Q: The target is a Ubiquitin Mut7-C domain-containing protein from Sporomusaceae, possibly one domain of a longer chain, with this sequence: MVIEVRLFAELKKYAPSSTSGVLAVDVSESILVKELLEELEILESEVGSIKVNGHACDVRYALDDGDRIDLLPTKNN
The starting binder is an antibody Fv, a heavy chain (HC) paired with a light chain (LC): VH: QVQLVQSGAEVKKPGSSVKVSCKASGDSSDIYVLSWVRQAPGQGLEWMGGIETFKDKANYAPKFQDTVTITADKSTNTVYMEMRSLRSEDTAVYYCASPLGDTITFATLAPWGQGTLVTVSS VL: QSALTQPASVSGSPGQSITISCTGTSSEVRNLDYVSWYQQHPGKAPKLMIFDVSKRASGVSNRFSGSKSGNTASLTISGLQVEDEADYYCSSYVPRPKRTVFGGGTKLTVL

The two are predicted to dock like this:
């Protein structure tokens, strides 16, 4: 299945070849947000906000084909 | 604050179907996720399934996979649960509940509807 | 049988503390990171008391607290009051497939 990943601000460092911070990621069925972060080598502690299709969720959310996930960094705290 | 109002009590015969509604009201009250939970007389809570209305995807507990259909009408802010092939052991109070806040997980349920008694008797 | 095991009943006297356990018995519920606790009085809908293991829902007394250790979550009620007499359910989120699992429930009697 294909997931659109949108990385914001400091998290764009995890997609150095993408100036927009947008990735299309082809993954196995039934992947969790937590597992997607591991695949992308993104530290969970650096993620302050997760949205799927514009709705807030946490790392245990199971993604579906065509989902768009927005990852925003932790605030300066 | 979101309020969930369910349709009234029903009496059904074995082998028939029932369709229970759950309507959200209140400012900014769009339903994004809704769960159905039943409770037979003197028994515990049993999660039946839920719907992610924002992508029109229902999820079911394995026990209910073949007999329950959950649908949504976003224009009326209403979710429906239909149970088919009713048996006497399906006599229960059926609750709808939505996640706390604006989250889209099934994890944390508040608010709850008032419950709908469905009685199945021959 | 539920994948979350609770004692069928517990009892305590006014002013005492009691603890209700919730034990995960399957691999998908062993970590108990998303445990919620619900209070239900007779004839009423359940009320959310605790979520995310230890967070109190809005308007819930600080006499109610939640914790976990290993594969067991606990609800503790301190300064027990007669009004606390109710059924209590734990629940856990299971992400694959997305669902909620409830424990069998615990009847709290205040003597």
């Amino acid at each position: 299945m294909v997931i659109e990943v949108r990385l914001f601000a400091e998290l764009k460092k995890y997609a150095p070849s993408s100036t927009s911070g947008v990735l299309a990621v082809d993954v196995s069925e039934s992947i969790l947000v937590k597992e997607l972060l591991e695949e992308l080598e993104i530290l969970e502690s650096e993620v302050g906000s997760i949205k799927v299709n514009g709705h807030a969720c946490d790392v245990r959310y199971a993604l579906d084909d065509g989902d768009r996930i927005d990852l925003l960094p932790t605030k300066n705290n | 604050q979101v309020q969930l109002v369910q349709s009234g009590a029903e009496v059904k015969k074995p082998g028939s179907s029932v369709k229970v509604s759950c309507k959200a009201s209140g400012d900014s009250s769009d339903i994004y996720v809704l769960s159905w939970v039943r409770q037979a007389p003197g028994q515990g809570l049993e999660w039946m399934g839920g719907i992610e209305t924002f992508k029109d995807k229902a999820n079911y507990a394995p026990k209910f996979q073949d007999t329950v259909t959950i649908t949504a009408d976003k224009s009326t802010n209403t979710v429906y649960m239909e149970m088919r092939s009713l048996r006497s052991e399906d006599t229960a109070v059926y609750y709808c509940a939505s996640p706390l806040g604006d989250t889209i997980t099934f994890a944390t349920l508040a608010p709850w509807g008032q419950g709908t008694l469905v009685t199945v008797s021959s | 049988q539920s994948a979350l095991t609770q004692p069928a009943s517990v009892s305590g006297s006014p002013g005492q503390s009691i603890t209700i356990s919730c034990t995960g018995t399957s691999s998908e519920v062993r970590n108990l990171d998303y445990v919620s606790w619900y209070q239900q009085h007779p004839g009423k809908a359940p009320k959310l008391m605790i979520f995310d293991v230890s967070k109190r829902a809005s308007g819930v007394s600080n006499r109610f607290s939640g914790s976990k250790s290993g594969n067991t979550a606990s609800l503790t009620i301190s300064g027990l009051q007669v009004e606390d007499e109710a059924d209590y359910y734990c629940s856990s989120y299971v992400p694959r497939p997305k669902r909620t699992v409830f424990g069998g429930g615990t009847k709290l009697t205040v003597l």
Where does the binder sit on the target?

A: Mostly on target loops. Residues are counted straight along each chain, not by an antibody scheme. HC covers the target's His55, Cys57 and Tyr61, and reaches the acidic Asp64 and Asp67. LC covers Arg60 and the stretch from Ser30 to Glu35, and its Lys98 also reaches Tyr61, Ala62 and Asp64. Both the structures and the shifts in binding are computed, by modelling each interface and scoring it, and nothing here is measured. Whether any of these designs really binds is unknown.

Q: Start with HC Glu52, in CDR-H2. It hydrogen-bonds to and packs against the target's Tyr61, though its negative charge lies close to Asp64, also negative. True or false: Glu52→Asn makes the mutant a weaker binder of the target.

A: True; it is predicted to become much weaker, so the baseline stays as it is. The model finds no reliable placement for the mutant, so there are no new contacts to read. Asparagine is shorter and uncharged, and probably can't replace glutamate's hold on Tyr61. Easing the repulsion from Asp64 evidently doesn't make up for that.

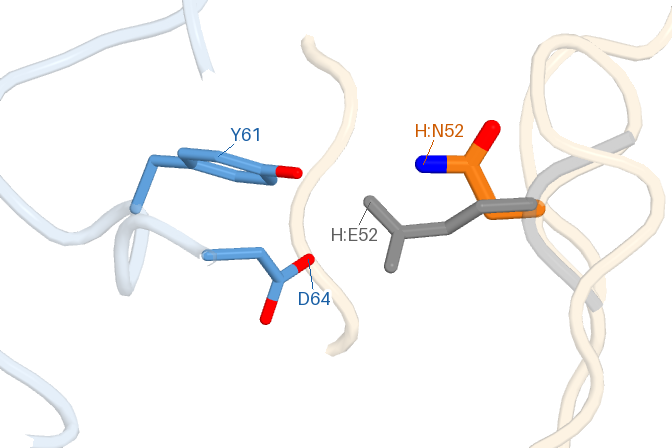
HC Glu52→Asn beside the target's Tyr61 and Asp64, with the old side chain in gray, the new one in orange and target residues in blue. In every panel, a dashed line is a polar contact in that particular model; the description keeps to bonds found in a majority of the models.

Q: Next is LC Asp33, in CDR-L1. It makes no steady contact with the target in the baseline, but its neighbour Tyr34 packs on Arg60. Is the Asp33→Arg mutant expected to keep, gain or lose binding?

A: It is expected to lose binding, and the baseline is kept. Again the model can't settle on a pose, so the contacts give no direct explanation. A likely reason is charge: the swap replaces a negative side chain with a positive one in a region where the target already presents the positive Arg60.

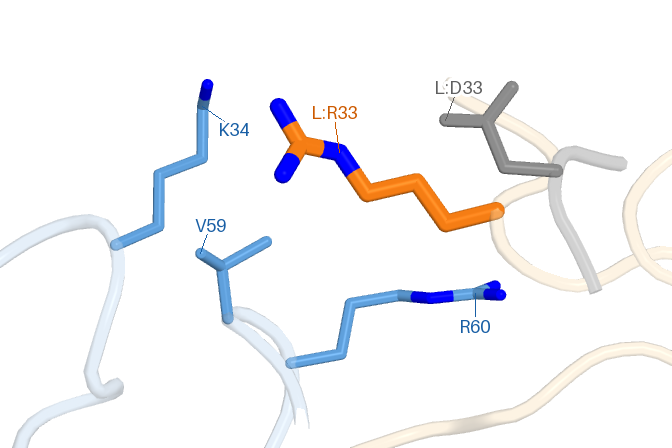
LC Asp33→Arg, shown with the target's Lys34, Val59 and Arg60.

Q: HC Ile104, in CDR-H3, packs on the target's His55, Cys57 and Tyr61. Imagine a mutant that differs from the baseline only by Ile104→Val. How would its affinity compare?

A: Its predicted affinity is higher, so the baseline now carries Val104. Valine keeps all three packing contacts, and the backbone at 104 gains a hydrogen bond with the backbone of the target's Ala56. Nearby, HC Phe54 now packs on Val52 and HC Thr103 on Cys57. Valine is slightly smaller than isoleucine but just as greasy, which may let the loop settle closer to the target.

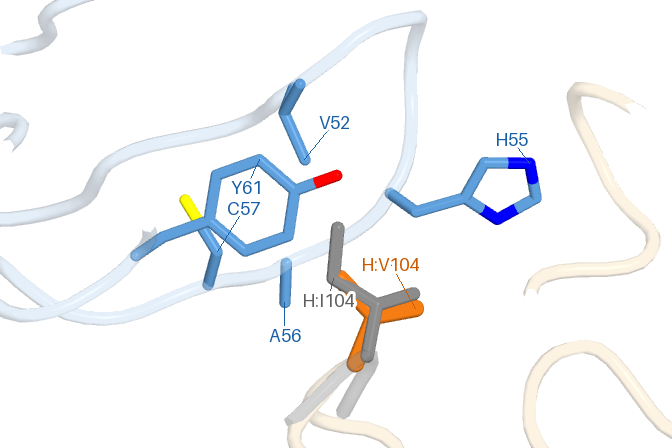
HC Ile104→Val, with the target's Val52, His55, Ala56, Cys57 and Tyr61.

Q: HC Lys55, in CDR-H2, hydrogen-bonds to Tyr61 and forms salt bridges with Asp64 and Asp67. Does Lys55→Ser favour or disfavour binding?

A: It strongly disfavours binding in the predictions, and the baseline with Val104 stands. The mutant has no dependable pose. Serine is short and neutral, so it can't form salt bridges with the two aspartates, and that loss probably accounts for much of the drop.

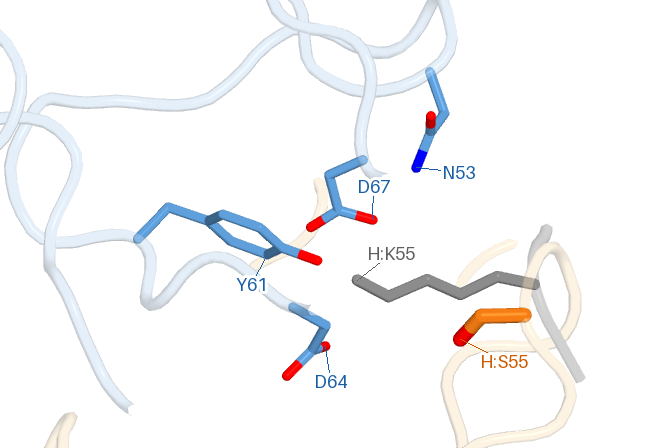
HC Lys55→Ser near the target's Asn53, Tyr61, Asp64 and Asp67.

Q: Back to HC Glu52, still bonded to and packed on Tyr61, with Asp64 close by. True or false: Glu52→Ser makes the mutant a weaker binder.

A: True, and the predicted loss is again large, so glutamate remains in the baseline. No trustworthy pose emerges. Serine is smaller still than asparagine, and it probably leaves Tyr61 without much of its partner.

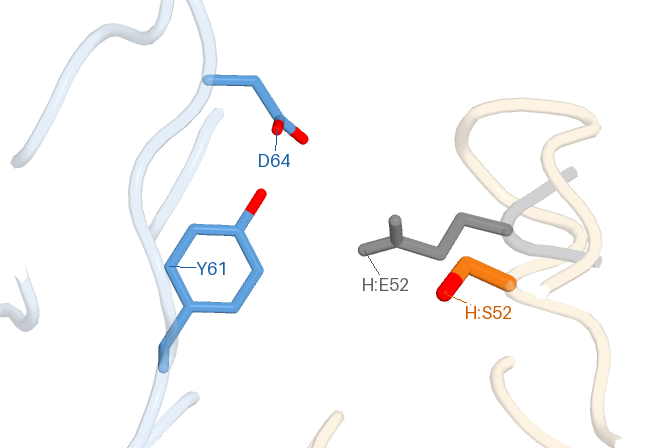
HC Glu52→Ser, with the target's Tyr61 and Asp64.

Q: HC Phe54, also in CDR-H2, packs on the target's Val52, Asn53 and His55. Would the Phe54→Asn mutant be expected to keep, gain or lose binding?

A: It would be expected to lose binding, so Phe54 stays. Asn54 still packs on His55 but no longer on Val52 or Asn53, and HC Thr103 lets go of Cys57. The likely cause is the exchange of a large aromatic side chain for a small polar one, which covers less of the surface and suits Val52 poorly.

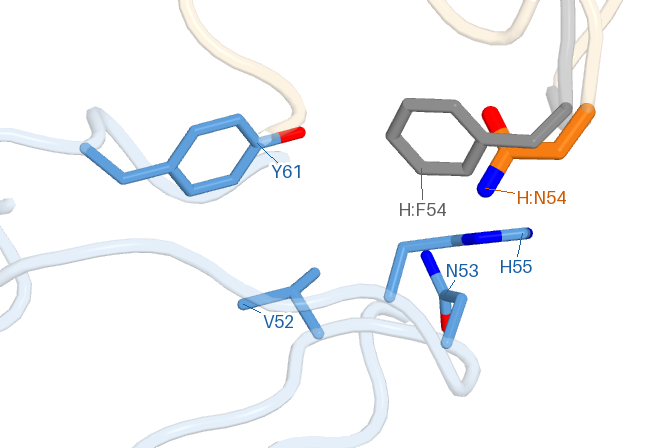
HC Phe54→Asn over the target's Val52, Asn53, His55 and Tyr61.

Q: HC Asp102, in CDR-H3, only grazes the target's Ala56. Take a mutant that differs from the baseline by Asp102→Glu alone. How would its affinity compare?

A: The predicted affinity is comparable, and the baseline is left unchanged. Glu102 makes equally light contact, now with His55 as well as Ala56, and HC Lys55 adds some packing on Asp64. The swap keeps the negative charge and adds only a little length at a spot that touches the target lightly, so a small effect is unsurprising.

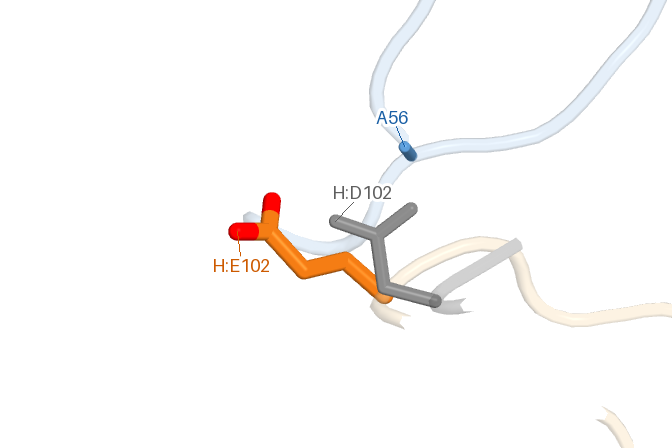
HC Asp102→Glu beside the target's Ala56.

Q: Glu52→Asn in HC was first judged with Ile104 in place. The baseline now has Val104, and Glu52 keeps the same contacts with Tyr61 and the same closeness to Asp64. Does the swap favour or disfavour binding here?

A: It disfavours binding, with another large predicted loss, and the baseline keeps Glu52. Once more the model has no firm pose for the mutant. The improved CDR-H3 doesn't rescue it, which suggests that the need for glutamate doesn't depend on which of the two residues sits at 104.

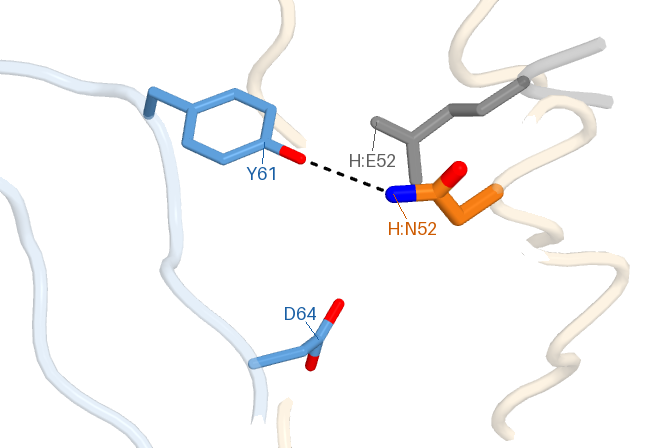
HC Glu52→Asn in the Val104 baseline, with the target's Tyr61 and Asp64.

Q: HC Lys55 holds Tyr61 by a hydrogen bond and Asp64 and Asp67 by salt bridges. True or false: Lys55→Tyr makes the mutant a weaker binder.

A: True; it is predicted to be far weaker, and Lys55 is retained. The mutant's pose is too uncertain to interpret. Tyrosine is large enough to make contacts, but it has no positive charge to offer the two aspartates. Together with the serine result, this suggests that bulk can't stand in for charge here.

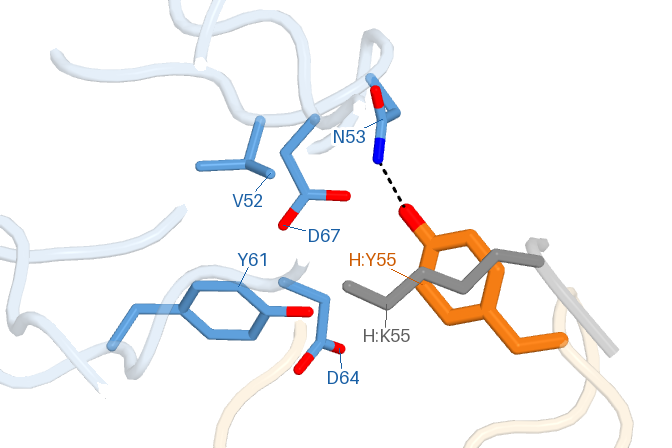
HC Lys55→Tyr, with the target's Val52, Asn53, Tyr61, Asp64 and Asp67.

Q: At HC Phe54, which packs on Val52, Asn53 and His55, a gentler swap is Phe54→Tyr. It keeps the aromatic ring and adds a hydroxyl. Is the mutant expected to keep, gain or lose binding?

A: It is expected to lose binding, and by a wide margin, so phenylalanine stays. Tyr54 still packs on Asn53 and His55 and gains a hydrogen bond to the target's Tyr61. HC Asp102 also picks up a hydrogen bond to His55. Against that, the packing on Val52 disappears, HC Thr103 leaves Cys57, and LC Lys98 shifts its packing from Ala62 to Tyr61. The polar hydroxyl may fit badly beside the greasy Val52, but the contacts don't fully explain so large a drop.

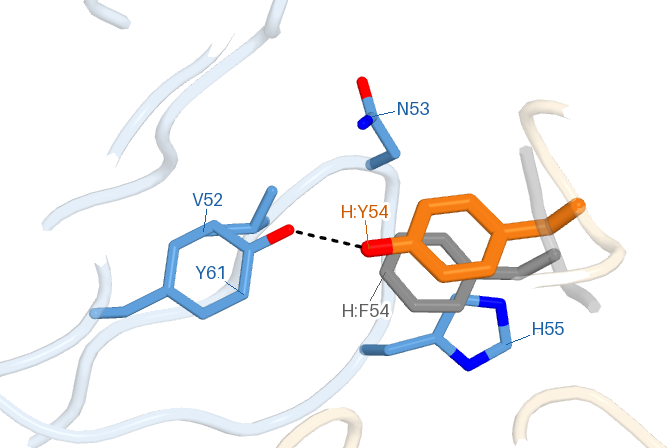
HC Phe54→Tyr, with the target's Val52, Asn53, His55 and Tyr61.

Q: Lys55→Arg in HC keeps the positive charge that faces Asp64 and Asp67, next to the hydrogen bond with Tyr61. How would the affinity of this mutant compare with the baseline's?

A: It is predicted to be much lower, so lysine stays. This is a striking case, because Arg55 keeps the hydrogen bond and both salt bridges, and even packs on Asp64. The losses are around it: HC Phe54 no longer packs on Val52 or Asn53, and HC Lys57 no longer packs on Asp64. Arginine's bulkier head may push these neighbours out of place. Positive charge seems necessary at this position, but not sufficient.

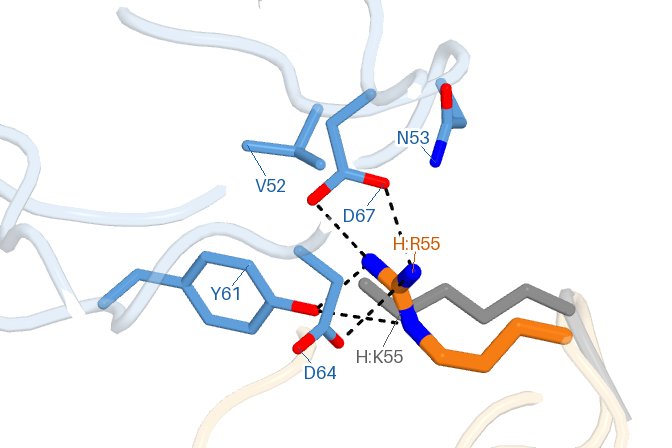
HC Lys55→Arg, with the target's Val52, Asn53, Tyr61, Asp64 and Asp67.

Q: HC Glu52 bonds to Tyr61 but sits near the like-charged Asp64. Glu52→Lys would turn that repulsion into a possible attraction. Does it favour or disfavour binding?

A: It disfavours binding, and the predicted loss is large, so Glu52 remains. The model offers no clear pose, so it can't be said whether Lys52 ever meets Asp64. The tempting argument from charge fails here. Whatever lysine might gain from Asp64, it probably doesn't replace what glutamate does at Tyr61.

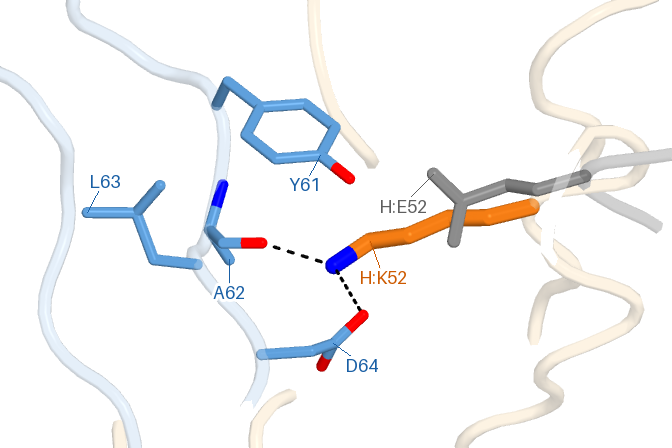
HC Glu52→Lys, with the target's Tyr61, Ala62, Leu63 and Asp64.

Q: HC Val104 now packs on His55, Cys57 and Tyr61, and its backbone hydrogen-bonds with that of Ala56. True or false: Val104→Leu makes the mutant a weaker binder.

A: True, it is predicted to be weaker, and valine stays in the baseline. Leu104 keeps the three packing contacts and adds Ala56, but the backbone hydrogen bond is gone. HC Phe54 also loses Val52 and HC Thr103 loses Cys57, while HC Lys55 gains packing on Asp64. Leucine's extra size probably holds the loop slightly off, which fits the earlier gain on going from isoleucine to valine.

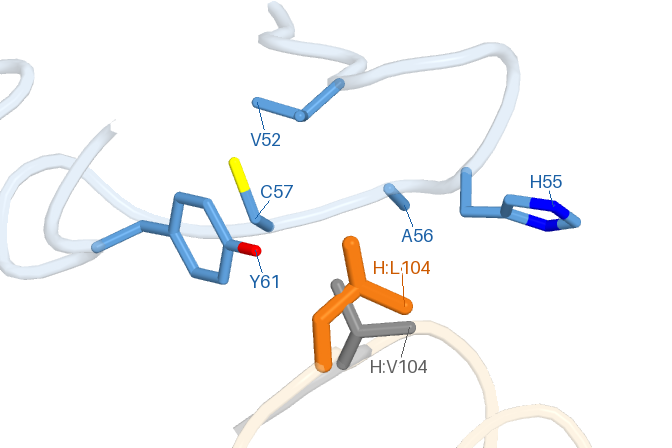
HC Val104→Leu, with the target's Val52, His55, Ala56, Cys57 and Tyr61.

Q: One more swap at HC Glu52, the partner of Tyr61, is Glu52→Tyr, which brings in an aromatic ring. Is the mutant expected to keep, gain or lose binding?

A: It is expected to lose binding, heavily, and the baseline doesn't move. No convincing pose is found. Tyrosine could in principle stack on another tyrosine, but it is bulkier than glutamate and carries no charge, and it probably doesn't fit the same space.

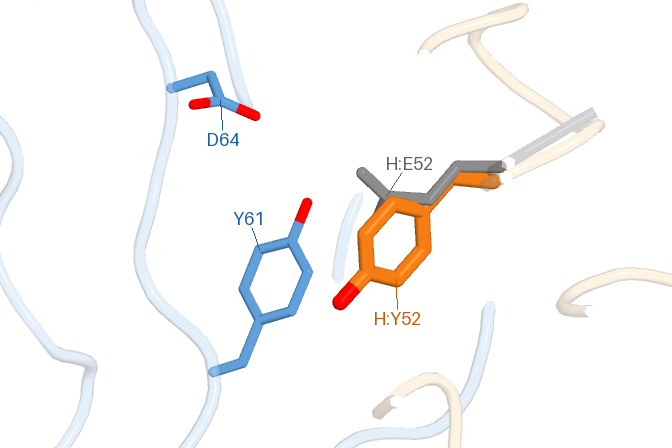
HC Glu52→Tyr beside the target's Tyr61 and Asp64.

Q: Turning to LC, Tyr93 in CDR-L3 packs on the target's Arg60. Imagine the baseline with only Tyr93→Asp changed. How would its affinity compare?

A: It is predicted to be roughly the same, and the baseline keeps Tyr93. Asp93 exchanges the packing for a salt bridge with Arg60. Arginine can pair with an aromatic ring or with a negative charge, so the two side chains plausibly offset each other.

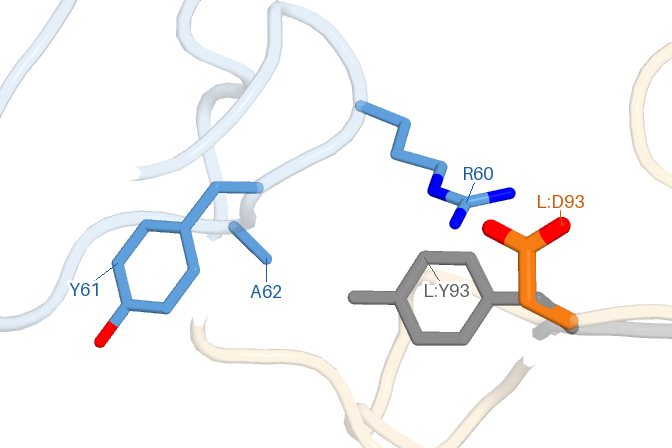
LC Tyr93→Asp, with the target's Arg60, Tyr61 and Ala62.

Q: HC Asp102 makes only a light touch on Ala56, and glutamate was tolerated there. Does Asp102→Phe favour or disfavour binding?

A: It disfavours binding in the predictions, so Asp102 stays. Phe102 touches Ala56 as lightly as aspartate did, and HC Lys55 even gains packing on Asp64, so the listed contacts don't explain the loss. One possibility is that a large greasy ring with so little to pack against is simply a poor fit at this position.

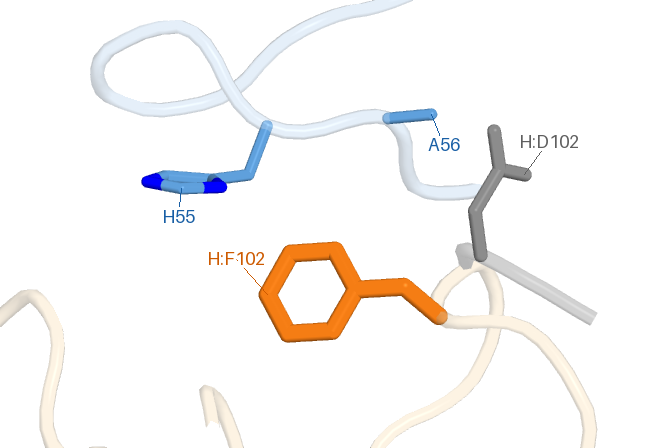
HC Asp102→Phe, with the target's His55 and Ala56.

Q: LC Tyr34, in CDR-L1, hydrogen-bonds to the target's Asp58 and packs on Arg60. True or false: Tyr34→Gln makes the mutant a weaker binder.

A: False; it is predicted to become stronger, and Gln34 joins Val104 in the baseline. Glutamine keeps both the hydrogen bond to Asp58 and the packing on Arg60, and its neighbour LC Asp33 now packs on Arg60 too. Glutamine is smaller than tyrosine but still polar, which may make room for Asp33 to come in beside the arginine.

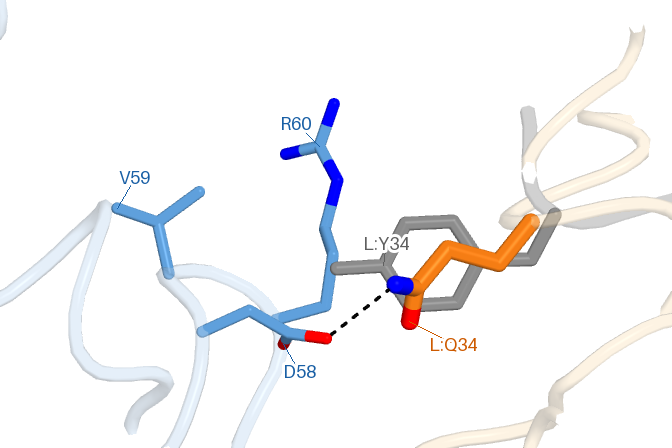
LC Tyr34→Gln, with the target's Asp58, Val59 and Arg60.

Q: Which design ends up best, and what does it look like?

A: The best is the last baseline, which differs from the starting binder by HC Ile104→Val and LC Tyr34→Gln. It is predicted to bind far better than the start, and its modelled interface is confident. LC Asp33 both packs on Arg60 and forms a salt bridge with it, while HC keeps its grip on Tyr61, Asp64 and Asp67. Its sequence is: VH: QVQLVQSGAEVKKPGSSVKVSCKASGDSSDIYVLSWVRQAPGQGLEWMGGIETFKDKANYAPKFQDTVTITADKSTNTVYMEMRSLRSEDTAVYYCASPLGDTVTFATLAPWGQGTLVTVSS VL: QSALTQPASVSGSPGQSITISCTGTSSEVRNLDQVSWYQQHPGKAPKLMIFDVSKRASGVSNRFSGSKSGNTASLTISGLQVEDEADYYCSSYVPRPKRTVFGGGTKLTVL

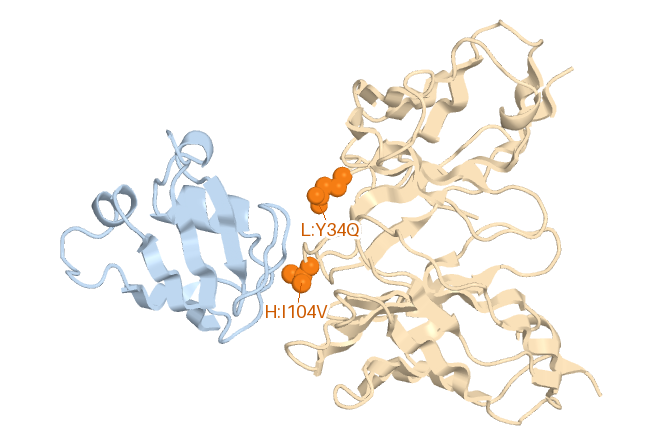
The whole final complex, with the target in pale blue, the binder in pale orange and the side chains that differ from the start as orange spheres.

Q: So what does this target want from a binder?

A: The predictions favor a few firm anchors in HC. Position 52 wants glutamate for Tyr61; asparagine, serine, lysine and tyrosine all cost a great deal. Position 55 wants lysine for Tyr61, Asp64 and Asp67. Neutral serine and tyrosine fail there, and so does arginine, despite keeping the charge. Position 54 wants the plain aromatic ring of phenylalanine over Val52, Asn53 and His55, since both asparagine and tyrosine lose ground.

At HC 104, a compact greasy side chain is best: valine is favored over both isoleucine and leucine. HC 102 accepts either acidic residue but not phenylalanine.

In LC, the surroundings of Arg60 favor polar or negative partners. Glutamine beats tyrosine at 34, aspartate at 33 is much safer than arginine, and 93 works about equally well with tyrosine or aspartate. LC Arg96, which pairs with Glu35, and LC Lys98, which pairs with Asp64, look important in the model, but no swap tests them.

The things to avoid are added positive charge near Arg60, extra bulk at HC 104, and any trade of HC Glu52 or Lys55 on charge arguments alone. A kept contact is no guarantee either: HC Lys55→Arg holds its own bonds and still falls far behind, perhaps because its neighbours lose theirs.